# Reading a minibinder's interface with a TNase-like protein

The target is a TNase-like domain-containing protein from Alphaproteobacteria, possibly just one domain of it. The binding site spans tyrosine-rich strands, nearby loops and a helix bearing charged side chains.

Target sequence: MVLRIIYISLLLTTYVSADIKIRKQNDLYCYDGDTCYVTYKGKNDKVRLLELDTPEISNPKCEQEYALGIDARNFVNNLISEGVSIKFKTEYNRDFFGRILSYIIVDGENVSKKMVSNGLGVIYDRSNKKDWCE

The starting design is a helical minibinder of 77 residues: MSELRRRLAEKAEEYRRRVEAGEDASFVSALRKLFDQFDANPSPEDRELQKEFMDLFQRYMSAPPEELAEAALEFLQ

Co-folded model of the target and the binder:
């Protein structure tokens, strides 16, 4: 069983992508830099951005983390609000919190990469946690 | 009452009126209009208000819009 799951993951050299295009910015809003709410086909859901970890707003360790978290939230939502084409590149998996694991692509640009290049997030790979309070 | 609380209350009333009128009252639209009022550099009191308001929205993510609107207005009294 466990080996079959690993086998399936390895067979898909890329994510099984379901391109969900959202043309209405009112259907997507990120409440922090790496977690968003989406309304799609009349259902509300949460999306966790893949390969991204941003400073916490709800439970920050310090004032700097909070301030950076607000900056990250504003940045990602400005990208969404100014975007013409918004697509999700998603796996079929949800995390333990029930959030859809997905990339978000705005006008052909990977949001996670854009956030990292602007200093508003780091690449998340499970083994590294950034301390935003240094 | 803080300025943030006043601004949130105005937007929550607007949301309730849209719900009552049968207009577009999606959860994400409400989030955007309300959370865009948050201060980038709030007082300690307003930071706690923002955190509690965010938690309220998470609790009502799957609730009918009428229940979300009522809960938001009661919280902001």
């Amino acid at each position: 069983m466990v080996l079959r799951i690993i086998y399936i993951s390895l067979l898909l050299t890329t994510y099984v992508s379901a391109d969900i295009k959202i043309r209405k910015q009112n259907d997507l809003y990120c409440y922090d830099g790496d977690t968003c709410y989406v309304t799609y086909k009349g259902k509300n859901d949460k999306v966790r951005l893949l390969e991204l970890d941003t400073p916490e707003i709800s439970n920050p360790k310090c004032e700097q983390e909070y301030a950076l978290g607000i900056d990250a939230r504003n940045f990602v939502n400005n990208l969404i609000s100014e975007g013409v084409s918004i697509k999700f590149k998603t796996e079929y998996n949800r995390d333990f919190f029930g959030r859809i694991l997905s990339y978000i692509i705005v006008d052909g640009e990977n949001v996670s990469k854009k956030m990292v290049s602007n200093g508003l997030g780091v690449i998340y790979d499970r083994s590294n946690k950034k301390d935003w309070c240094e | 009452m803080s300025e943030l609380r006043r601004r949130l209350a105005e937007k929550a009333e607007e949301y309730r009126r849209r719900v009552e009128a049968g207009e577009d009252a999606s959860f994400v639209s409400a989030l955007r209009k309300l959370f865009d009022q948050f201060d980038a550099n709030p007082s300690p009191e307003d930071r706690e208000l923002q955190k509690e308001f965010m938690d309220l929205f998470q609790r009502y993510m799957s609730a009918p819009p009428e229940e979300l609107a009522e809960a938001a207005l009661e919280f902001l009294q």

All structures and effects on binding here are computed, not measured. Each trial makes substitutions in the reference, the best design so far, and is compared with it.

## Trial 1

Does predicted binding get better or worse with S29Y, L31F, R32F and M61Q? Much worse, and no reliable pose emerges. In the reference, binder Arg32 hydrogen-bonds to the backbone of target Gln25 and Leu28, which phenylalanine cannot do. Binder Leu31 and Met61 both lean on target Tyr37, so several supports change at once.

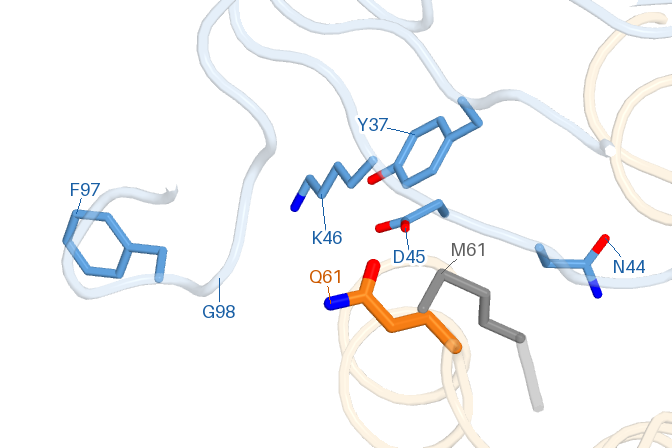
M61Q near target Tyr37, Asn44 and Lys46, with the old side chain gray, the new one orange and target residues blue. These views use one predicted model apiece and draw its polar contacts as dashes; the text counts only contacts that most of the models share.

## Trial 2

In the model, do F27E, P42K, R47A and M61A tighten or loosen the complex? They loosen it greatly, leaving its arrangement uncertain. Alanine cannot maintain binder Arg47's salt bridge with target Glu63. Replacing binder Phe27 and Met61 also removes hydrophobic cover from target Tyr37, a plausible further cost.

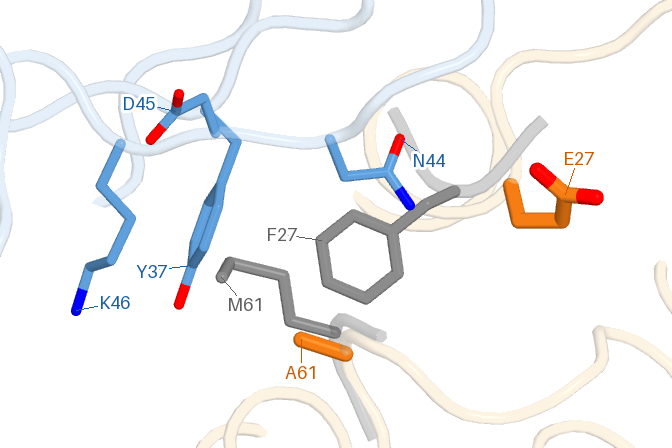
M61A and F27E, laid onto the earlier pose, near target Tyr37, Asn44 and Lys46.

## Trial 3

Do F35L and P42A leave predicted binding intact? Yes, and they greatly improve it. Binder Leu35, in helix 2, still touches target Tyr29 and Tyr31, and its backbone now hydrogen-bonds to target Arg73. Ala42 keeps the binder's loop against target Tyr66, while neighbouring Asp39 and Ala40 gain contacts with target Tyr66 and Ala67, respectively. The loop may settle better, though neither substitution is tested alone. This becomes the reference.

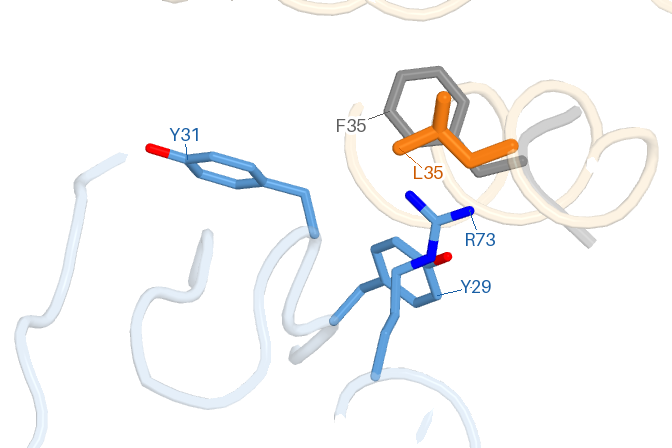
F35L beside target Tyr29, Tyr31 and Arg73.

## Trial 4

How do S29E and A40P affect the modelled bound state? They strongly destabilise it. Binder Pro40 keeps target Ile70 but loses Ala67, and binder Ala42 leaves target Tyr66, suggesting a shifted loop. Binder position 29 only grazes the target either way, so its contacts explain little.

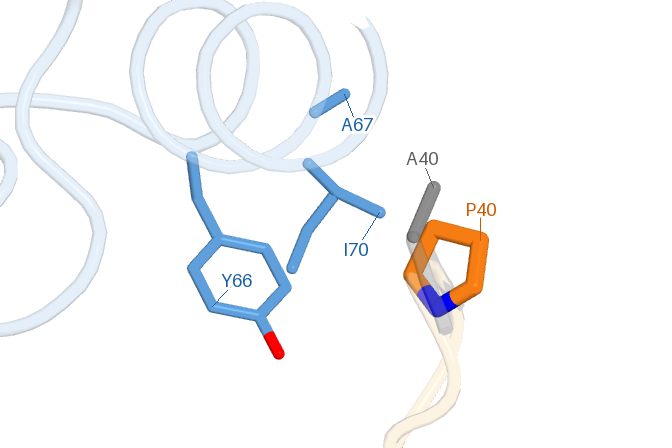
A40P near target Tyr66, Ala67 and Ile70.

## Trial 5

True or false: V28R, L35I, F38L and R47N would boost predicted affinity? False; it falls sharply, with no dependable pose. The reference's Val28 nestles among target residues including Leu28, Tyr29 and Tyr37, where a long, charged arginine may not fit. Asparagine at binder position 47 also gives up the charge that pairs with target Glu63.

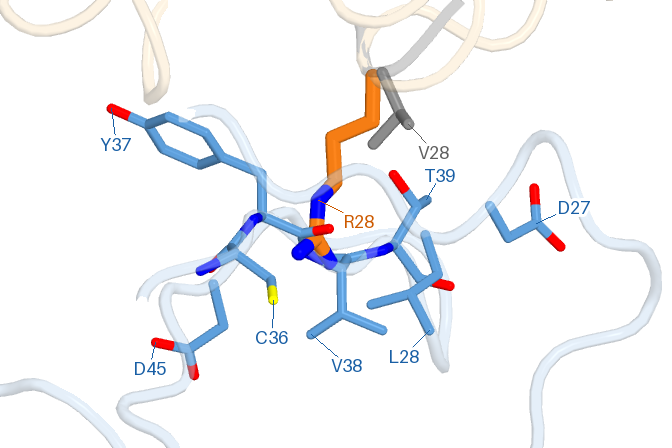
V28R, laid onto the earlier pose, near target Asp27, Leu28 and Tyr37.

## Trial 6

Is binding expected to get better or worse with F27Q and Q50R? Far worse, and the model cannot place the binder with confidence. Glutamine removes binder Phe27's ring from target Tyr37 and Asn44. Binder Gln50 hydrogen-bonds to target Tyr66 and Arg73, so arginine there could bring positive charges together.

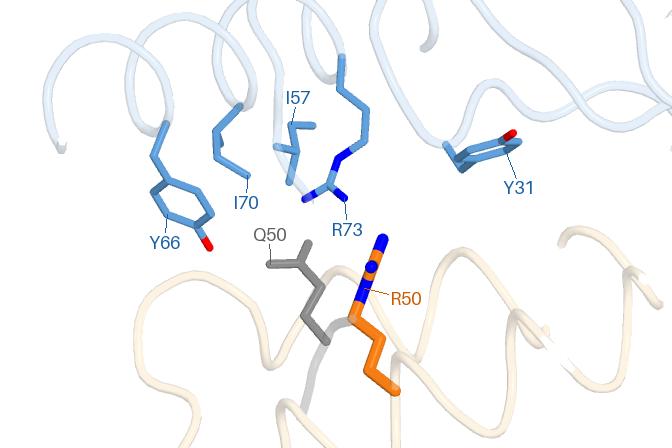
Q50R near target Tyr31, Tyr66 and Arg73.

## Trial 7

Do D24N, L35F, Q50E and M61F tighten or loosen the computed complex? They loosen it. Binder Glu50 gains a salt bridge with target Arg73, but binder Asn24 loses the one with target Lys24. Binder Phe61 reaches target Val38 and drops Lys46, while binder Phe27 leaves target Tyr37 and Asn44, perhaps displaced by the new ring.

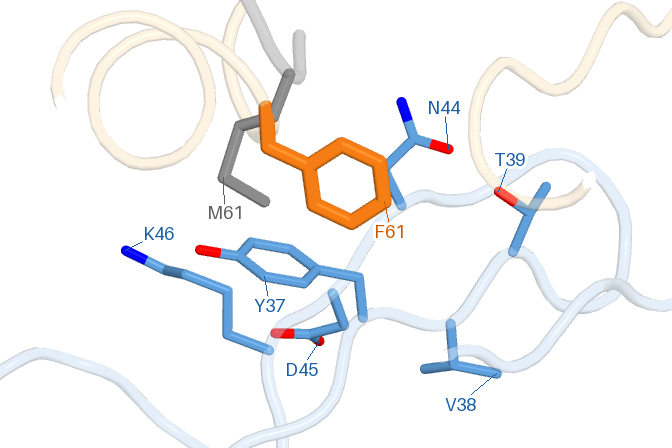
M61F beside target Tyr37, Val38, Asn44 and Asp45.

## Trial 8

Does predicted binding survive L35F, D39P and Q58D? Yes, and it improves. In helix 3, binder Asp58 turns a hydrogen bond with target Lys46 into a salt bridge and also bonds to target Tyr37. Binder Pro39 keeps the backbone bond to target Tyr66 and may stiffen the loop. Binder Phe35 retains leucine's partners, so leucine is evidently not essential. All three substitutions enter the reference.

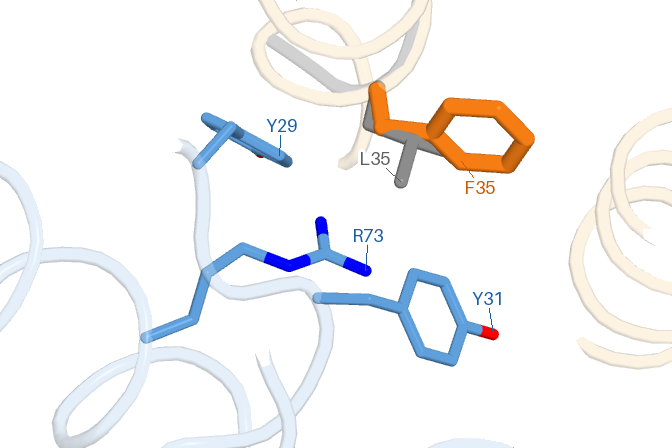
L35F beside target Tyr29, Tyr31 and Arg73.

## Trial 9

What do L31Y, D36N and D58T do to the predicted bound state? They destabilise it considerably. Binder Tyr31 reaches target Tyr31 and binder Asn36 bonds to target Arg73, but binder Phe35 loses its hold on both, and on target Tyr29. Binder Thr58 also cannot form a salt bridge with target Lys46. New contacts may come at a neighbour's expense.

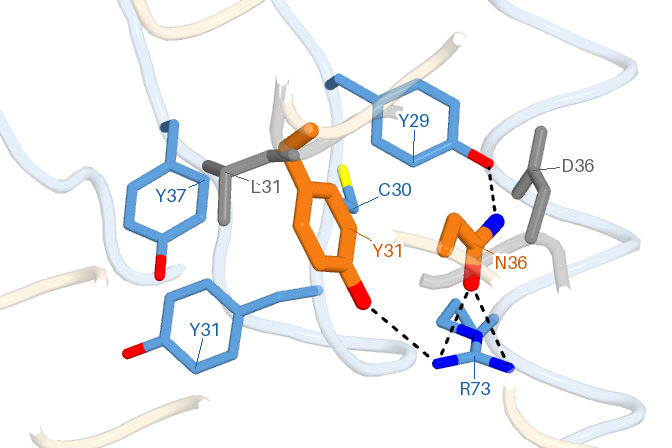
L31Y and D36N near target Tyr29, Tyr31, Tyr37 and Arg73.

## Trial 10

True or false: F27L and K51E would raise computed affinity? False; it drops steeply. Binder Leu27 keeps phenylalanine's partners, while binder Glu51 trades a hydrogen bond with target Asn59 for bonds to target Tyr31 and Ser58. The binder's backbone bonds to target Arg73 and Tyr66 disappear, hinting at a shift across the site.

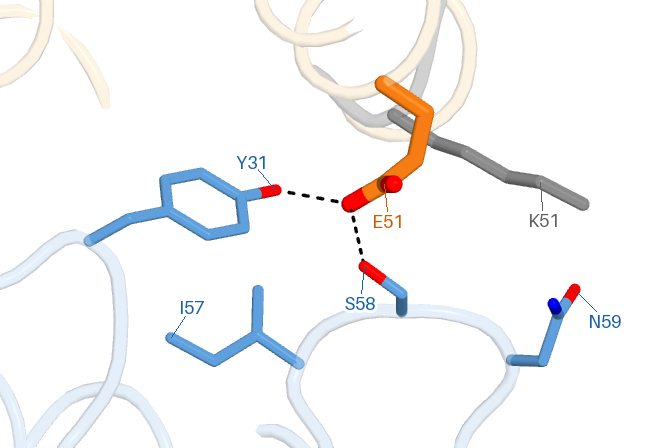
K51E near target Tyr31, Ser58 and Asn59.

## Trial 11

Does modelled binding get better or worse with F27N, A42I and M54Q? Much worse. Binder Asn27 loses target Tyr37 and scarcely reaches Asn44. Binder Gln54 also leaves target Tyr37, though it bonds to target Ser58, and binder Ile42 stays on target Tyr66. Stripping hydrophobic cover from target Tyr37 is a plausible cause.

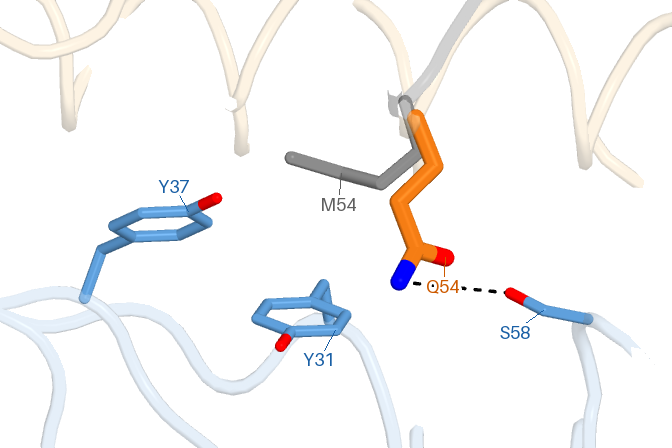
M54Q near target Tyr31, Tyr37 and Ser58.

## Trial 12

In the model, do V28P, D36S, A40P and D58E tighten or loosen the complex? They tighten it. Binder Pro28 keeps valine's contacts and adds target Thr39. Proline suits the start of a helix, and nearby binder Ser26 and Ser29 now hydrogen-bond to target Asn26. The longer binder Glu58 lies against target Tyr37 while still pairing with Lys46.

Binder Ser36 gives up a bond to target Tyr29. Binder Pro40 touches both target Ala67 and Ile70, unlike in trial 4, so its effect seems to depend on context. All four substitutions carry forward.

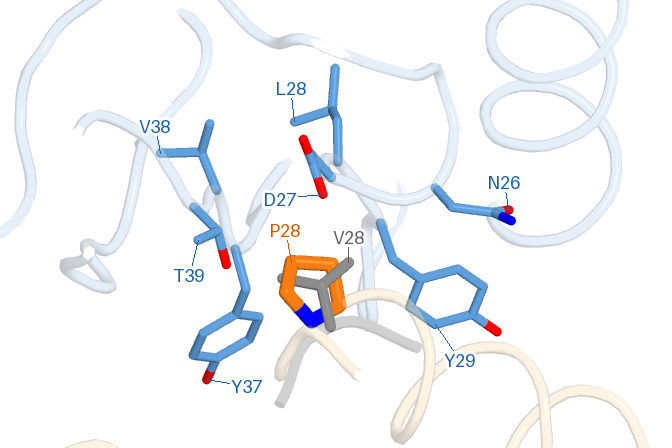
V28P among target Asp27, Leu28, Tyr29, Tyr37 and Thr39.

## Trial 13

Do L31I, F35Q, P39E and R47P leave predicted binding intact? No, they badly impair it. Binder Gln35 and Glu39 make new polar contacts with target Arg73, and binder Ile31 keeps leucine's partners. However, binder Pro47 loses target Glu63 and Tyr66, and proline may distort helix 3.

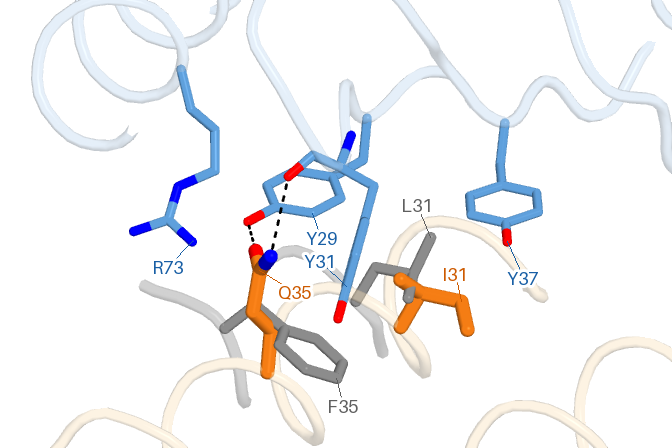
F35Q and L31I near target Tyr29, Tyr31, Tyr37 and Arg73.

## Trial 14

How does the computed bound state respond to P28V, A42P, E58Q and M61Q? It is greatly destabilised. Binder Val28 lacks proline's contacts with target Val38 and Thr39, and the bonds from binder Ser26 and Ser29 to target Asn26 vanish. Neither new glutamine holds target Lys46. Binder Pro42 still touches target Tyr66, leaving its role unclear.

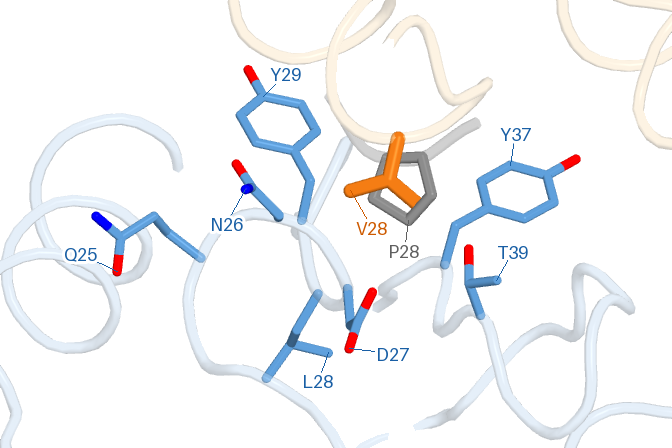
P28V near target Asn26, Leu28, Tyr29 and Tyr37.

## Trial 15

True or false: S26A, L31M and F35M would increase predicted affinity? False; it falls a long way. Alanine lacks the hydroxyl with which binder Ser26 bonds to target Asn26 and Asp27. Binder Met31 finds no lasting contact, and binder Met35 exchanges target Tyr31 and Arg73 for Tyr29. Hydrophobicity alone appears insufficient here.

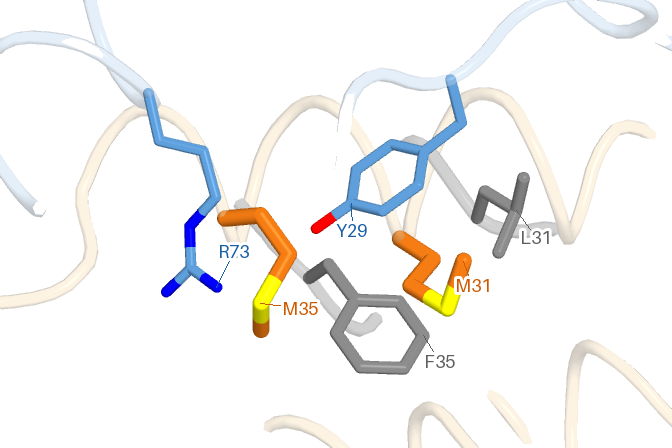
F35M and L31M near target Tyr29 and Arg73, with the old binder laid onto the new pose.

## Trial 16

Is binding predicted to get better or worse with S26R and L31K? Far worse, with no trustworthy pose. Lysine puts a charge where binder Leu31 meets the rings of target Tyr29 and Tyr37. Arginine may be too bulky to replace binder Ser26 beside target Asn26.

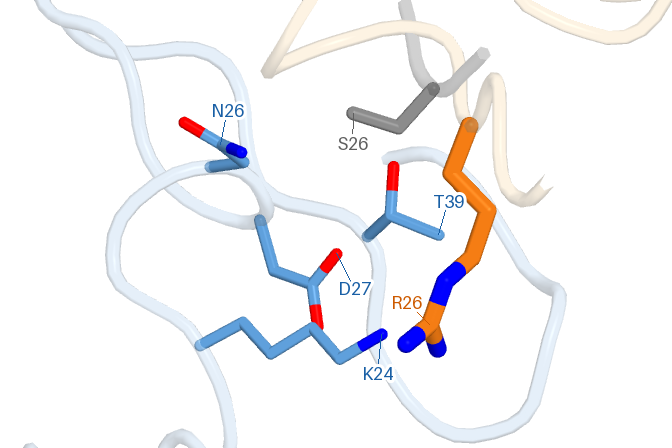
S26R near target Lys24, Asn26 and Asp27.

## Trial 17

Do P28A, Q50D, M54I and E58D tighten or loosen the modelled complex? They loosen it markedly. Binder Ala28 retains only target Leu28, and binder Ile54 loses target Tyr37. Binder Asp50 and Asp58 form salt bridges with target Arg73 and Lys46, respectively, but these apparently cannot offset the lost packing.

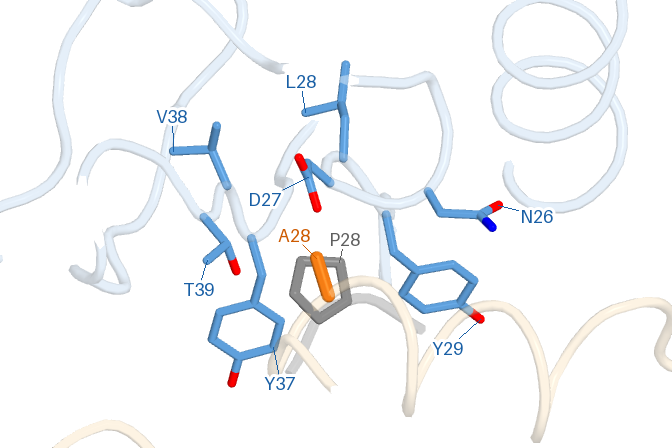
P28A near target Leu28, Tyr29 and Tyr37.

## Trial 18

Does computed binding stay intact with L31T and R32N? No, it weakens. Binder Thr31 still touches target Tyr29 and Tyr37. Binder Asn32 stays on target Tyr29 but loses arginine's hydrogen bonds to target Gln25, Asn26 and Leu28, probably because it is too short.

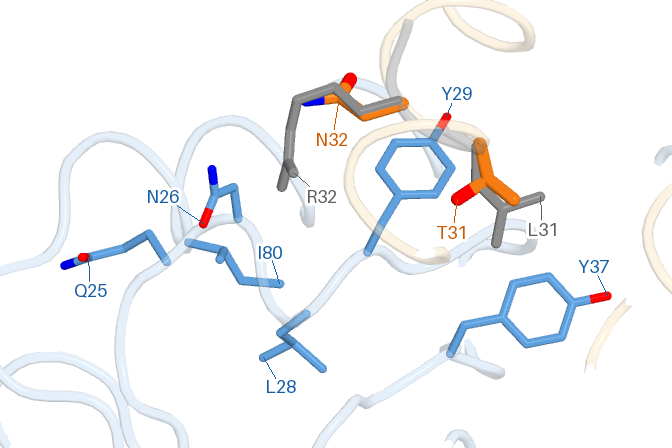
R32N and L31T near target Gln25, Leu28, Tyr29 and Tyr37.

## Trial 19

What is the predicted impact of R32M, F35E and Q50W on the bound state? It is severely destabilised, and no convincing pose remains. Methionine cannot supply binder Arg32's hydrogen bonds, and glutamate replaces the ring that binder Phe35 rests on target Tyr31. Tryptophan may crowd binder Gln50's place beside target Tyr66 and Arg73.

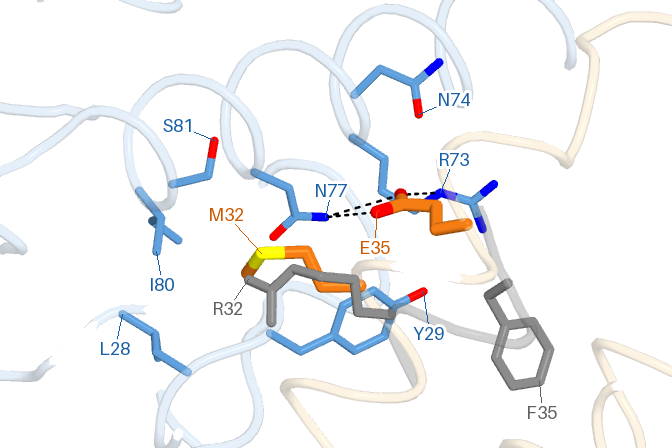
R32M and F35E near target Leu28, Tyr29 and Arg73.

## What this target wants from a binder

The best design comes from trial 12 and differs from the start by V28P, D36S, D39P, A40P, P42A and Q58E. Its modelled interface is confident, and its predicted binding is far better than the starting design's.

Final sequence: MSELRRRLAEKAEEYRRRVEAGEDASFPSALRKLFSQFPPNASPEDRELQKEFMDLFERYMSAPPEELAEAALEFLQ

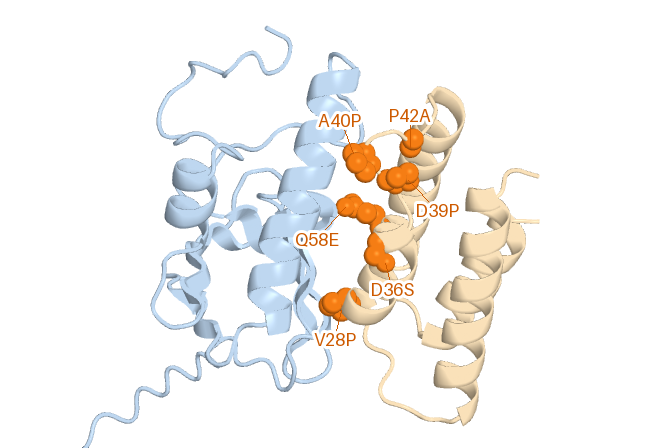
The whole final complex, with the target pale blue, the binder pale orange and side chains that differ from the start as orange spheres.

Because substitutions always come in groups, individual preferences remain inferences. The predictions favor hydrophobic cover over target Tyr29, Tyr31 and Tyr37, supplied by binder Phe27, a compact Pro28, Leu31, Met54, Met61 and phenylalanine or leucine at position 35. They also favor the binder's Pro39, Pro40 and small Ala42 in the loop along target Tyr66, Ala67 and Ile70.

Around that packing, they favor well-matched polar groups. The binder's Ser26 and Arg32 bond to the target's backbone around Asn26. Its Arg47 pairs with target Glu63, and an acidic residue at binder position 58 pairs with target Lys46. Binder Gln50 links target Tyr66 and Arg73, while binder Lys51 reaches target Asn59.

The predictions argue against charged or polar replacements at the binder's hydrophobic positions, against removing its Arg32 or Arg47, and against gaining a hydrogen bond or salt bridge at the cost of packing on the target's tyrosines.